Target, NADH-quinone oxidoreductase subunit C from Calditrichota: MGVVVMDFETLKKRISEKFPSVEFEEFRNQLSARINKADLLDFMKFLKEDKDLHFDYLTDVTGVDYLKMEREPRFDVVYHLYSFKNNVRLRVKCGVPEDDLDVPSLTPLWGAANWLEREAFEMFGFNFVGHPDLRRLLLPDVFDGFPLRKDYPLRGRGERDVILDLK

Starting design, a 76-residue helical minibinder: MSEEFRKIVDGLLEKVREAKAKGDDGAGALAVILLRAFERSPYKNSPESQEAIEKLKEILKDFPKKFSIILEDFEQ

A model of the two together, with the target as the first chain:
């Protein structure tokens, strides 16, 4: 495929027709869309199921901790989506307050969410509501803390010597 | 340490193969997660970790190229 089927302006227009409050950011040829938690599941379902969008692939679930910038909400959960039909990537960012870590699970939409949400859970502590088996993925049971948070000690708490154990 | 670590590596690889054999559409995602874990591990330069990394990359060749795109965002 030598021609981009859908450019960012077309993608933003289609999204805005259905979700007019979504805010976009372009940076270095990457498009991000911002949605609140209350609309997240409906928005992601639209992205997957819309006949013009076809975001069939969830390729990553991760987080950003804005503690050093003192932003409210403290976290974003960040989803990376890809549409083969349109040859386009989309980042979806959703703010997560430190005092409300609940995020709806996307396991009804993508099988990849099962594993990816467990990774994000163990690294940041996001509670993916509706996940069928939300538990630590690679960190040992005795591990204390969330290693990708900005207030996690640089050297850890002795956990460095613990061998990874896929549960 | 080498034998115990090798058993852990083999178990992780088996979990990926099991997910793939079941048709779990998340098997590629699991392989990427494990690849990141080995790259971040204090043991990443060990022969066992390097072997695991290569095996995970081989497994990922059976999945659509789009999974490899996510590795670029993950690496520094």
């Amino acid at each position: 495929m030598g021609v981009v089927v859908m450019d960012f302006e077309t993608l933003k227009k289609r999204i805005s027709e259905k979700f007019p409050s979504v805010e976009f950011e372009e940076f270095r040829n990457q498009l991000s869309a911002r949605i609140n938690k209350a609309d997240l599941l409906d928005f992601m379902k639209f992205l997957k199921e819309d006949k013009d969008l076809h975001f069939d692939y969830l390729t990553d679930v991760t987080g950003v901790d804005y503690l050093k910038m003192e932003r409210e909400p403290r976290f974003d959960v960040v989803y990376h989506l890809y549409s083969f039909k349109n040859n386009v990537r989309l980042r979806v960012k959703c703010g997560v307050p430190e005092d409300d870590l609940d995020v709806p699970s996307l396991t009804p939409l993508w099988g990849a969410a099962n594993w990816l949400e467990r990774e994000a859970f163990e690294m940041f502590g996001f509670n993916f509501v509706g996940h069928p088996d939300l538990r630590r993925l690679l960190l040992p049971d005795v591990f204390d803390g969330f290693p990708l948070r900005k207030d996690y000690p640089l050297r850890g708490r002795g956990e460095r010597d613990v061998i990874l154990d896929l549960k | 340490m080498s034998e115990e670590f090798r058993k852990i590596v083999d178990g992780l690889l088996e979990k990926v193969r099991e997910a793939k054999a079941k048709g779990d559409d998340g098997a590629g995602a699991l392989a990427v997660i494990l690849l990141r874990a080995f790259e971040r591990s204090p043991y990443k330069n060990s022969p066992e970790s390097q072997e695991a990394i290569e095996k995970l990359k081989e497994i990922l060749k059976d999945f659509p190229k789009k999974f490899s795109i996510i590795l670029e965002d993950f690496e520094q």

The target site has a hydrophobic patch (Trp115, Leu116, Leu137, Leu138), an acidic pair (Asp60, Glu119) and a strand surface bearing Tyr57, Thr59, Tyr82 and Arg89. The binder's helix 2 meets the patch and the acids, helix 4 meets the strands, and helix 1 starts against target Ile163 and Leu166.

All structures and outcomes here are computed, not measured. Each design mutates the parent sequence, meaning the best so far, and is compared with it.

## Design 1

Q: Would ordering L30F with I69W give me a better binder than I have now?

A: No, a far worse one is predicted. In the parent, binder Leu30 rests on target Trp115 and Leu166, and binder Ile69 on target Arg89. The variant cannot be placed reliably on the target. Either aromatic ring may be too bulky for its spot.

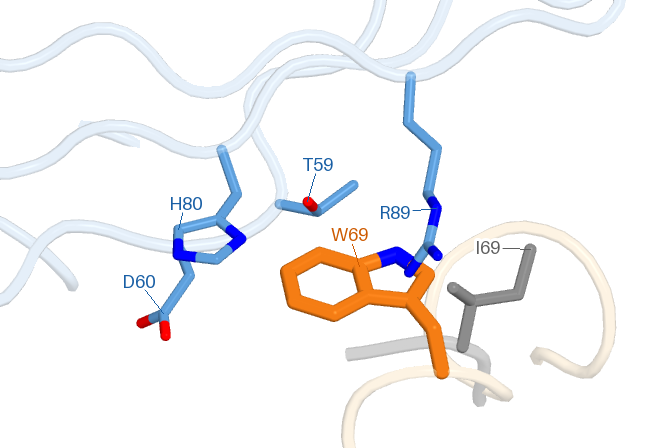
I69W near target Thr59, Asp60, His80 and Arg89, with the old side chain gray, the new one orange and target residues blue. Only one of the repeated predictions is pictured each time, with dashes for its possible hydrogen bonds; the text follows the consensus of the predictions, so the two can differ.

## Design 2

Q: Do K15R and L30Y weaken or strengthen binding?

A: They weaken predicted binding greatly. Binder Lys15 and Leu30 both touch target Leu166 in the parent, but no dependable complex emerges after mutation. A second setback involving a ring at position 30 suggests that leucine fits better beside target Trp115.

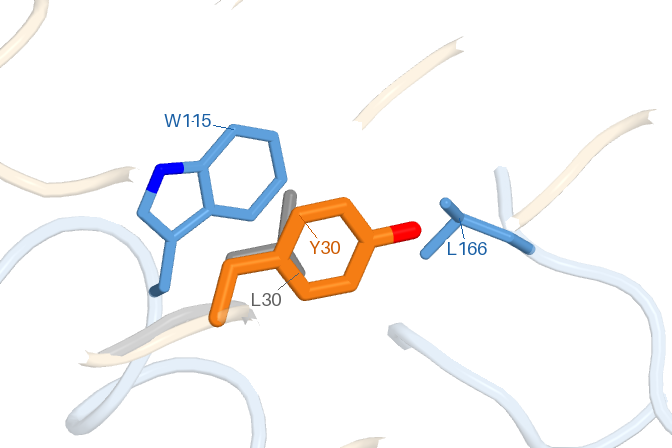
L30Y overlaid on the parent's pose, with target Trp115 and Leu166.

## Design 3

Q: What is the impact of R36K and I70L on binding strength?

A: Predicted strength is about the same, so the parent sequence stays. Binder Arg36 forms salt bridges to target Asp60 and Glu119, whereas lysine keeps only the second. The binder shifts, and its Leu70 adds target Tyr57 to the existing Thr59 contact. The loss and gain may cancel.

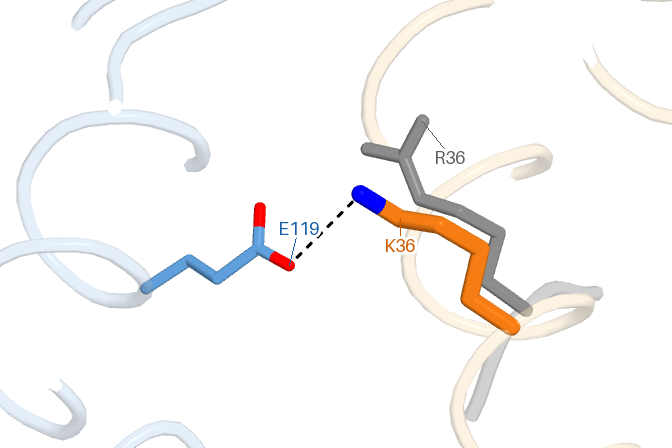
R36K with target Glu119, the parent overlaid on the new pose.

## Design 4

Q: Could you tell me whether I8Q and R40S improve affinity?

A: No, predicted affinity drops sharply, and the binder's placement becomes uncertain. Binder Ile8 lies against target Ile163 in the parent, while binder Arg40 only grazes target Met123 and Leu148. Polar glutamine may spoil a hydrophobic contact, though R40S could contribute.

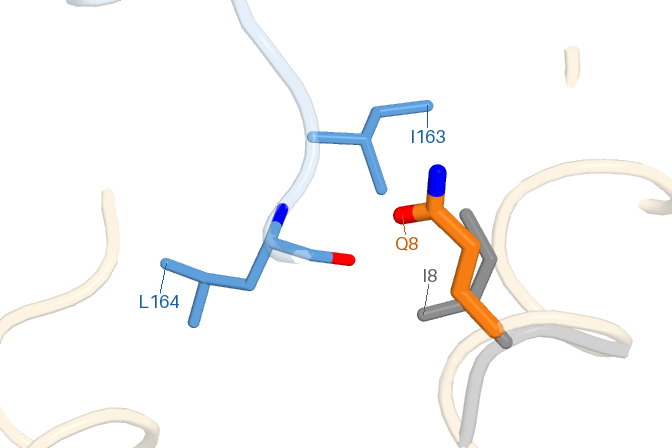
I8Q overlaid on the parent's pose, with target Ile163 and Leu164.

## Design 5

Q: True or false: E4V, A29V and I33K change binding very little.

A: False; modelled binding deteriorates greatly, leaving no trustworthy pose. In the parent, binder Glu4 has no steady contact, Ala29 sits on target Ala112 and Leu116, and binder Ile33 nestles among target Trp115, Leu116, Glu119 and Leu137. Burying lysine there is probably costly despite the nearby glutamate, and valine may crowd position 29.

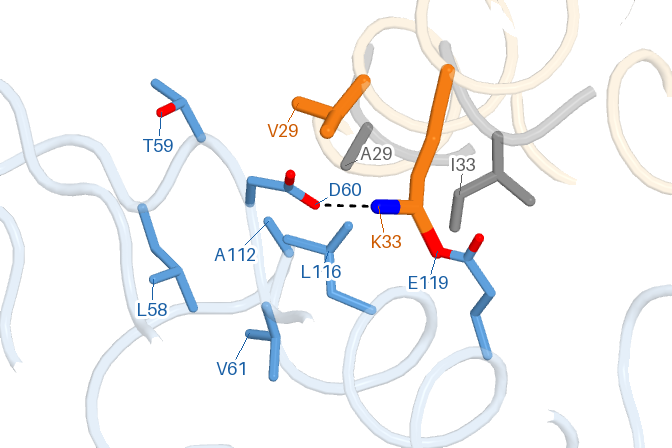
I33K and A29V with target residues including Asp60, Ala112, Leu116 and Glu119.

## Design 6

Q: Is the L12H, P64L, K66E variant predicted to improve on the parent sequence?

A: No, it is a step backward, with no reliable placement. In the parent, binder Leu12 touches target Leu166, binder Lys66 brushes target Tyr57, and binder Pro64 has no steady partner. Lost leucine packing, an altered loop or the reversed charge could each be responsible.

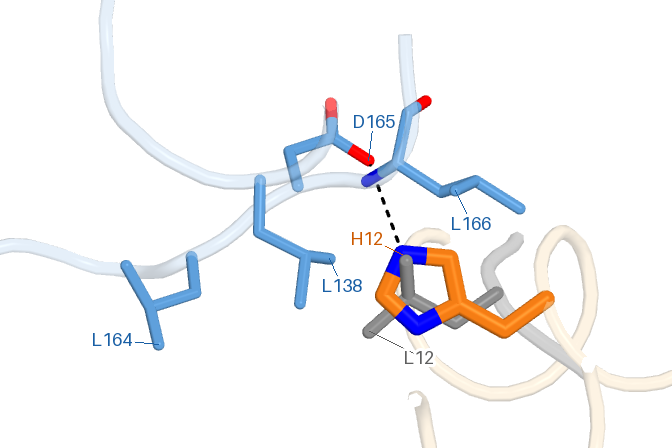
L12H with target Leu138, Leu164, Asp165 and Leu166.

## Design 7

Q: Would ordering I70L with D73V give me a better binder?

A: Yes, a better one is predicted, and both mutations enter the parent sequence. Binder position 73 trades a salt bridge with target Arg89 for packing against Asp60. Binder position 70 moves from target Thr59 to Tyr57, and binder Ile69 picks up Thr59. Removing a negative charge near the target's Asp60 may help, but neither mutation is tested alone.

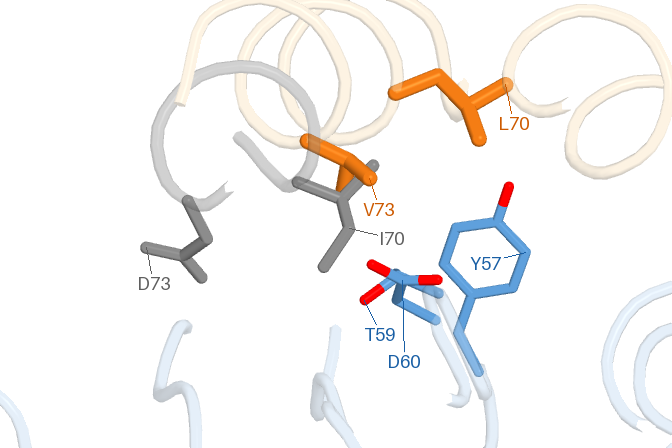
D73V and I70L with target Tyr57, Thr59 and Asp60, the parent overlaid on the new pose.

## Design 8

Q: Do I8L, A19L and F67N weaken or strengthen binding?

A: They strengthen predicted binding, and all three carry forward. The pose changes: binder position 8 moves from target Ile163 to Leu138, and binder Leu19 reaches target Trp115, which alanine did not. Binder Lys15 also joins Trp115, while Asn67, like the phenylalanine before it, has no steady contact.

In exchange, binder Leu12 and Lys15 leave target Leu166, and binder Asp24 loses its hydrogen bond to Trp115. Helix 1 seems to profit from covering the hydrophobic patch.

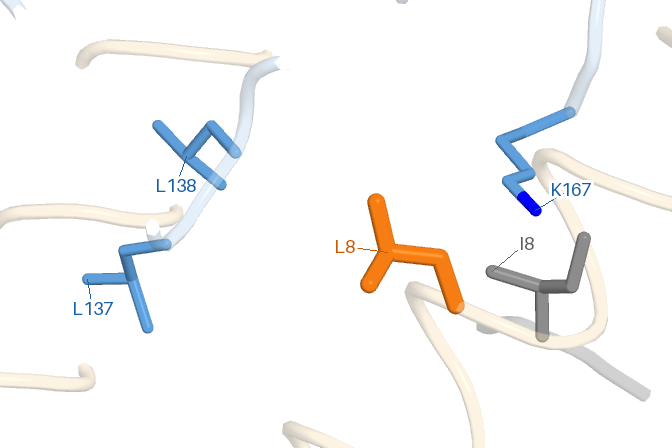
I8L with target Leu137, Leu138 and Lys167, the parent overlaid on the new pose.

## Design 9

Q: How do M1Q, R36Y and Y43D affect binding strength?

A: Computed strength decreases greatly, and no convincing complex forms. Tyrosine lacks the charge with which binder Arg36 pairs with target Asp60 and Glu119. Binder Tyr43 contacts target Leu164 and hydrogen-bonds to Asp165, which would probably repel an aspartate. Binder Met1 has no steady contact to lose.

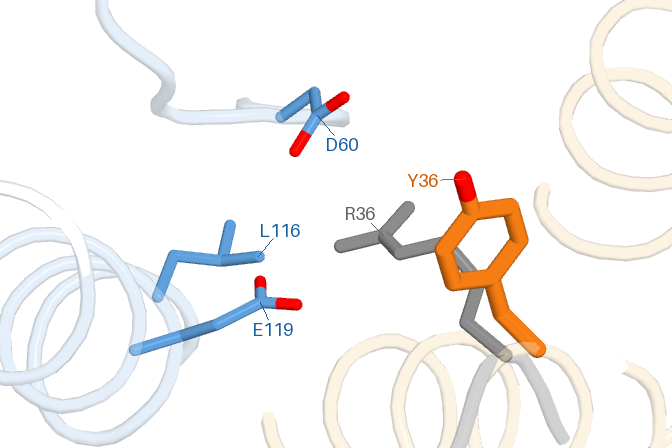
R36Y overlaid on the parent's pose, with target Asp60, Leu116 and Glu119.

## Design 10

Q: Could you tell me whether E4T, I33M and I69V improve affinity?

A: No, predicted affinity falls steeply. In a shifted pose, binder Met33 loses isoleucine's contacts with target Leu116 and Leu138. The shorter binder Val69 keeps target Tyr82 and Phe84 but loses Tyr57 and Thr59. Binder position 4 gives up a faint touch on target Leu166, and binder Leu30 leaves target Leu137. Thinner packing across the interface is the likely cause.

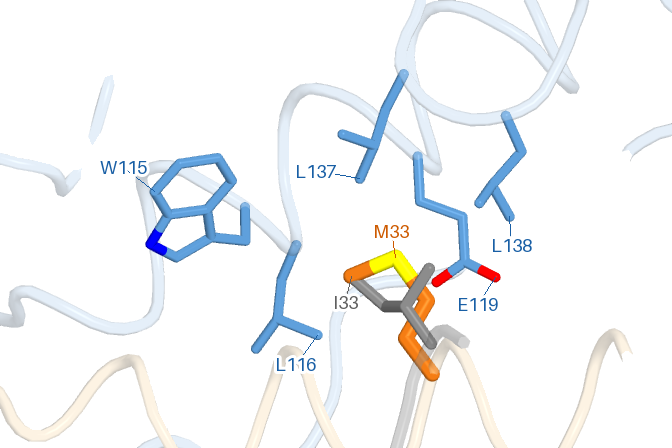
I33M with target Trp115, Leu116, Glu119, Leu137 and Leu138.

## Design 11

Q: True or false: L19I and I33R change binding very little.

A: False; predicted binding deteriorates severely, and the pose is unresolved. Arginine, like lysine earlier, puts a charge where binder Ile33 fills the hydrophobic patch. That is the likelier problem, although L19I may also disturb packing on target Trp115.

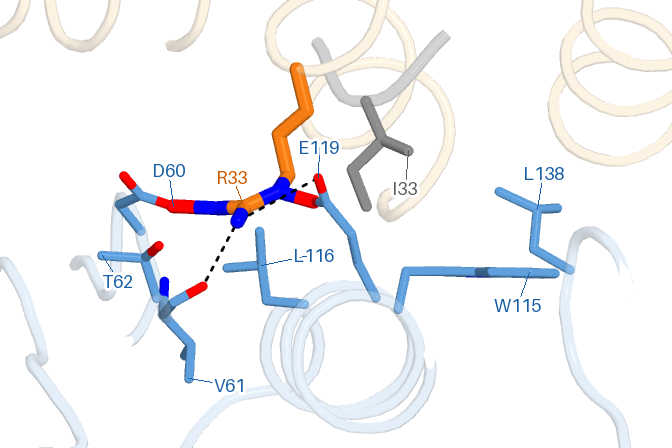
I33R with target residues including Asp60, Trp115, Leu116, Glu119 and Leu138.

## Design 12

Q: Is the L30Y, A37M variant predicted to improve on the parent sequence?

A: No, it is a large step backward, without a dependable pose. Binder Leu30 now lies against target Trp115 and Leu137, and binder Ala37 just reaches target Leu138 and Leu164. Both replacements are larger and may hold helix 2 off the patch.

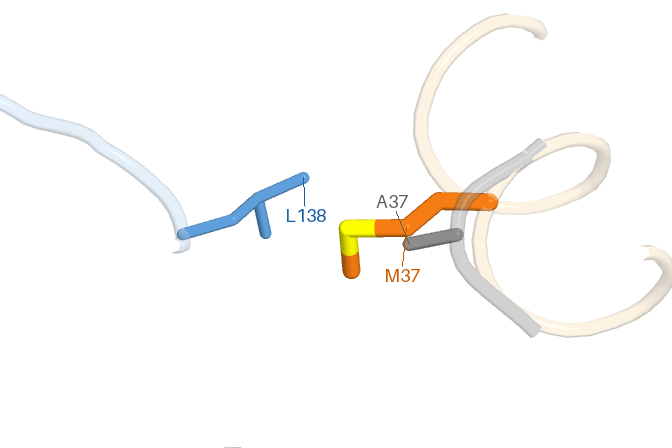
A37M overlaid on the parent's pose, with target Leu138.

## Design 13

Q: Would ordering F5E, D25H and I69K give me a better binder?

A: No, a much worse one is expected, and its placement is unclear. In the parent, binder Phe5 touches target Leu164, and binder Ile69 touches target Tyr57, Thr59, Tyr82 and Phe84. Charges probably suit neither spot. Histidine may also break binder Asp25's hydrogen bonds to the backbone of target Gly111 and Ala112.

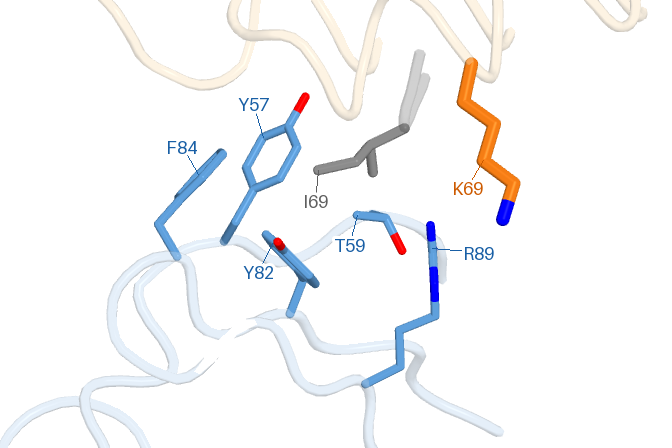
I69K overlaid on the parent's pose, with target Tyr57, Thr59, Tyr82, Phe84 and Arg89.

## Design 14

Q: Do E4R and F38L weaken or strengthen binding?

A: They strengthen modelled binding, and both join the parent sequence. Binder Glu4 only skims target Leu166, whereas the longer arginine hydrogen-bonds to the backbone of target Leu138 and lies against Pro140. This plausibly anchors helix 1. Binder position 38 has no steady target contact before or after, though an indirect effect is possible.

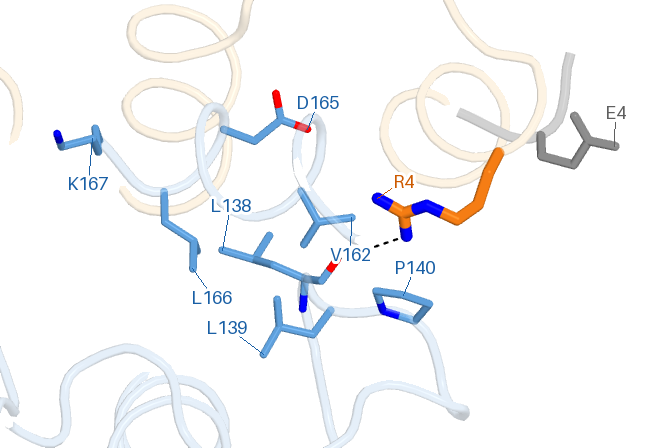
E4R with target residues including Leu138, Pro140 and Leu166.

## Design 15

Q: What is the impact of L12R and Q76H on binding strength?

A: Predicted strength decreases greatly. Binder Arg12 keeps leucine's contact with target Leu137 and adds a hydrogen bond to its backbone, but sits near the positive target Arg118. Binder Arg4 and Leu8 both lose their hold on target Leu138. Repulsion and these losses probably outweigh the new bond, since binder position 76 has no steady contact either way.

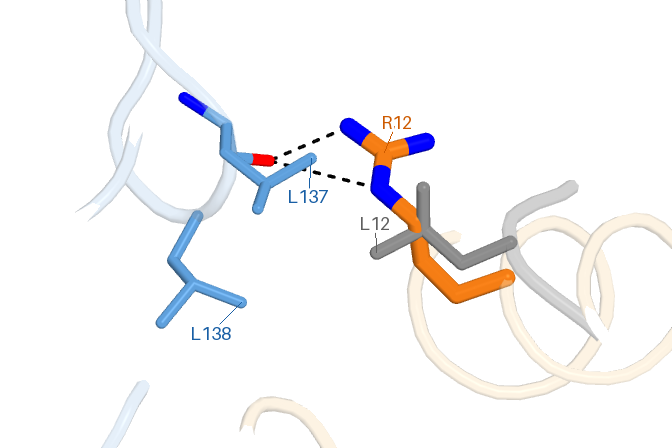
L12R with target Leu137 and Leu138.

## Design 16

Q: Could you tell me whether L12R, L38F and I69L improve affinity?

A: No, computed affinity drops heavily, with no reliable complex to inspect. Replacing binder Leu12 on target Leu137 is again suspect. However, this design also reverses F38L and reshapes binder position 69, which touches target Tyr82 in the parent.

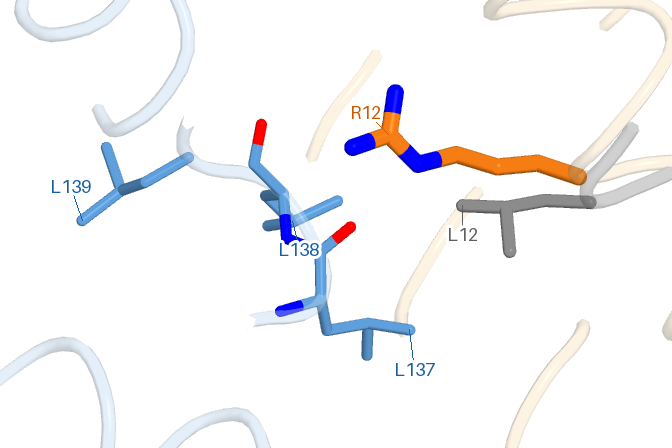
L12R overlaid on the parent's pose, with target Leu137, Leu138 and Leu139.

## Design 17

Q: True or false: L12R, S68G and Q76H change binding very little.

A: False; predicted binding deteriorates greatly. Binder Arg12 again contacts target Leu137 close to Arg118, and binder Arg4 again loses its hydrogen bond to target Leu138. Binder positions 68 and 76 have no steady contacts, so the repeated pattern points to L12R, though glycine could also loosen helix 4.

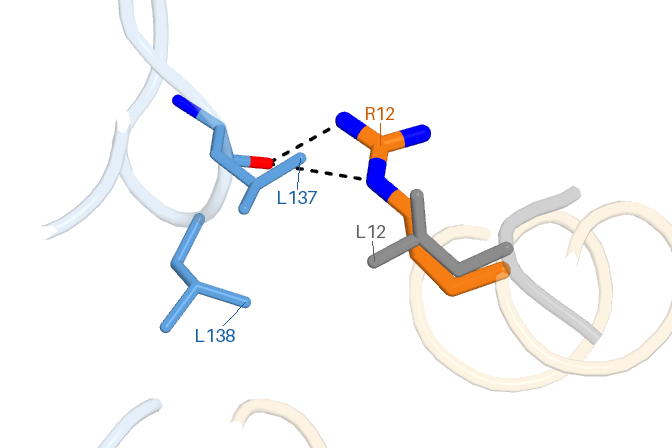
L12R beside target Leu137 and Leu138.

## The resulting binder

Design 14 is the overall best, with far better predicted binding than the start and a confidently modelled interface. It carries E4R, I8L, A19L, F38L, F67N, I70L and D73V.

Final sequence: MSERFRKLVDGLLEKVRELKAKGDDGAGALAVILLRALERSPYKNSPESQEAIEKLKEILKDFPKKNSILLEVFEQ

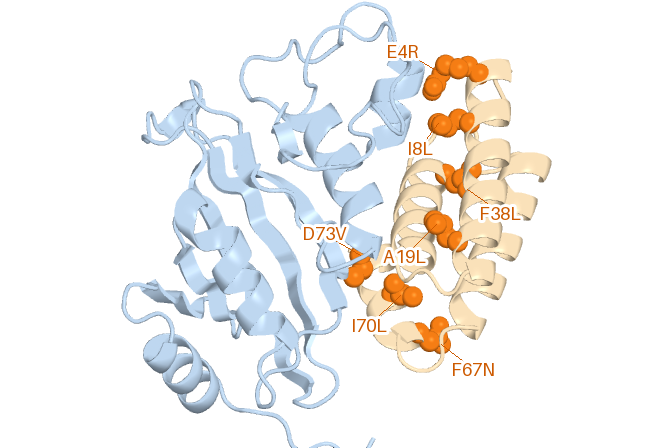
The final complex, with the target pale blue, the binder pale orange and side chains that differ from the start as orange spheres.

## What this target wants

The predictions favor aliphatic side chains over the target's hydrophobic patch: binder Ile33 at the center, leucines at 8, 12, 19 and 30, and small alanines at 29 and 37. On the strand surface, they favor keeping binder Ile69 against target Tyr82.

Around that core, they favor matched polar groups. Binder Arg36 pairs with target Asp60 and Glu119, and binder Glu72 with target Arg89. Binder Asp25 and Arg4 hydrogen-bond to the target backbone, the first at Gly111 and Ala112, the second at Leu138. Lysine at 36 may be tolerable.

Because every design combines mutations, lessons about single positions are inferences. The predictions argue against charge at binder positions 5, 33 and 69, methionine at 33, aromatic rings at 30, loss of the positive charge at 36, and arginine at 12, where it approaches the target's Arg118.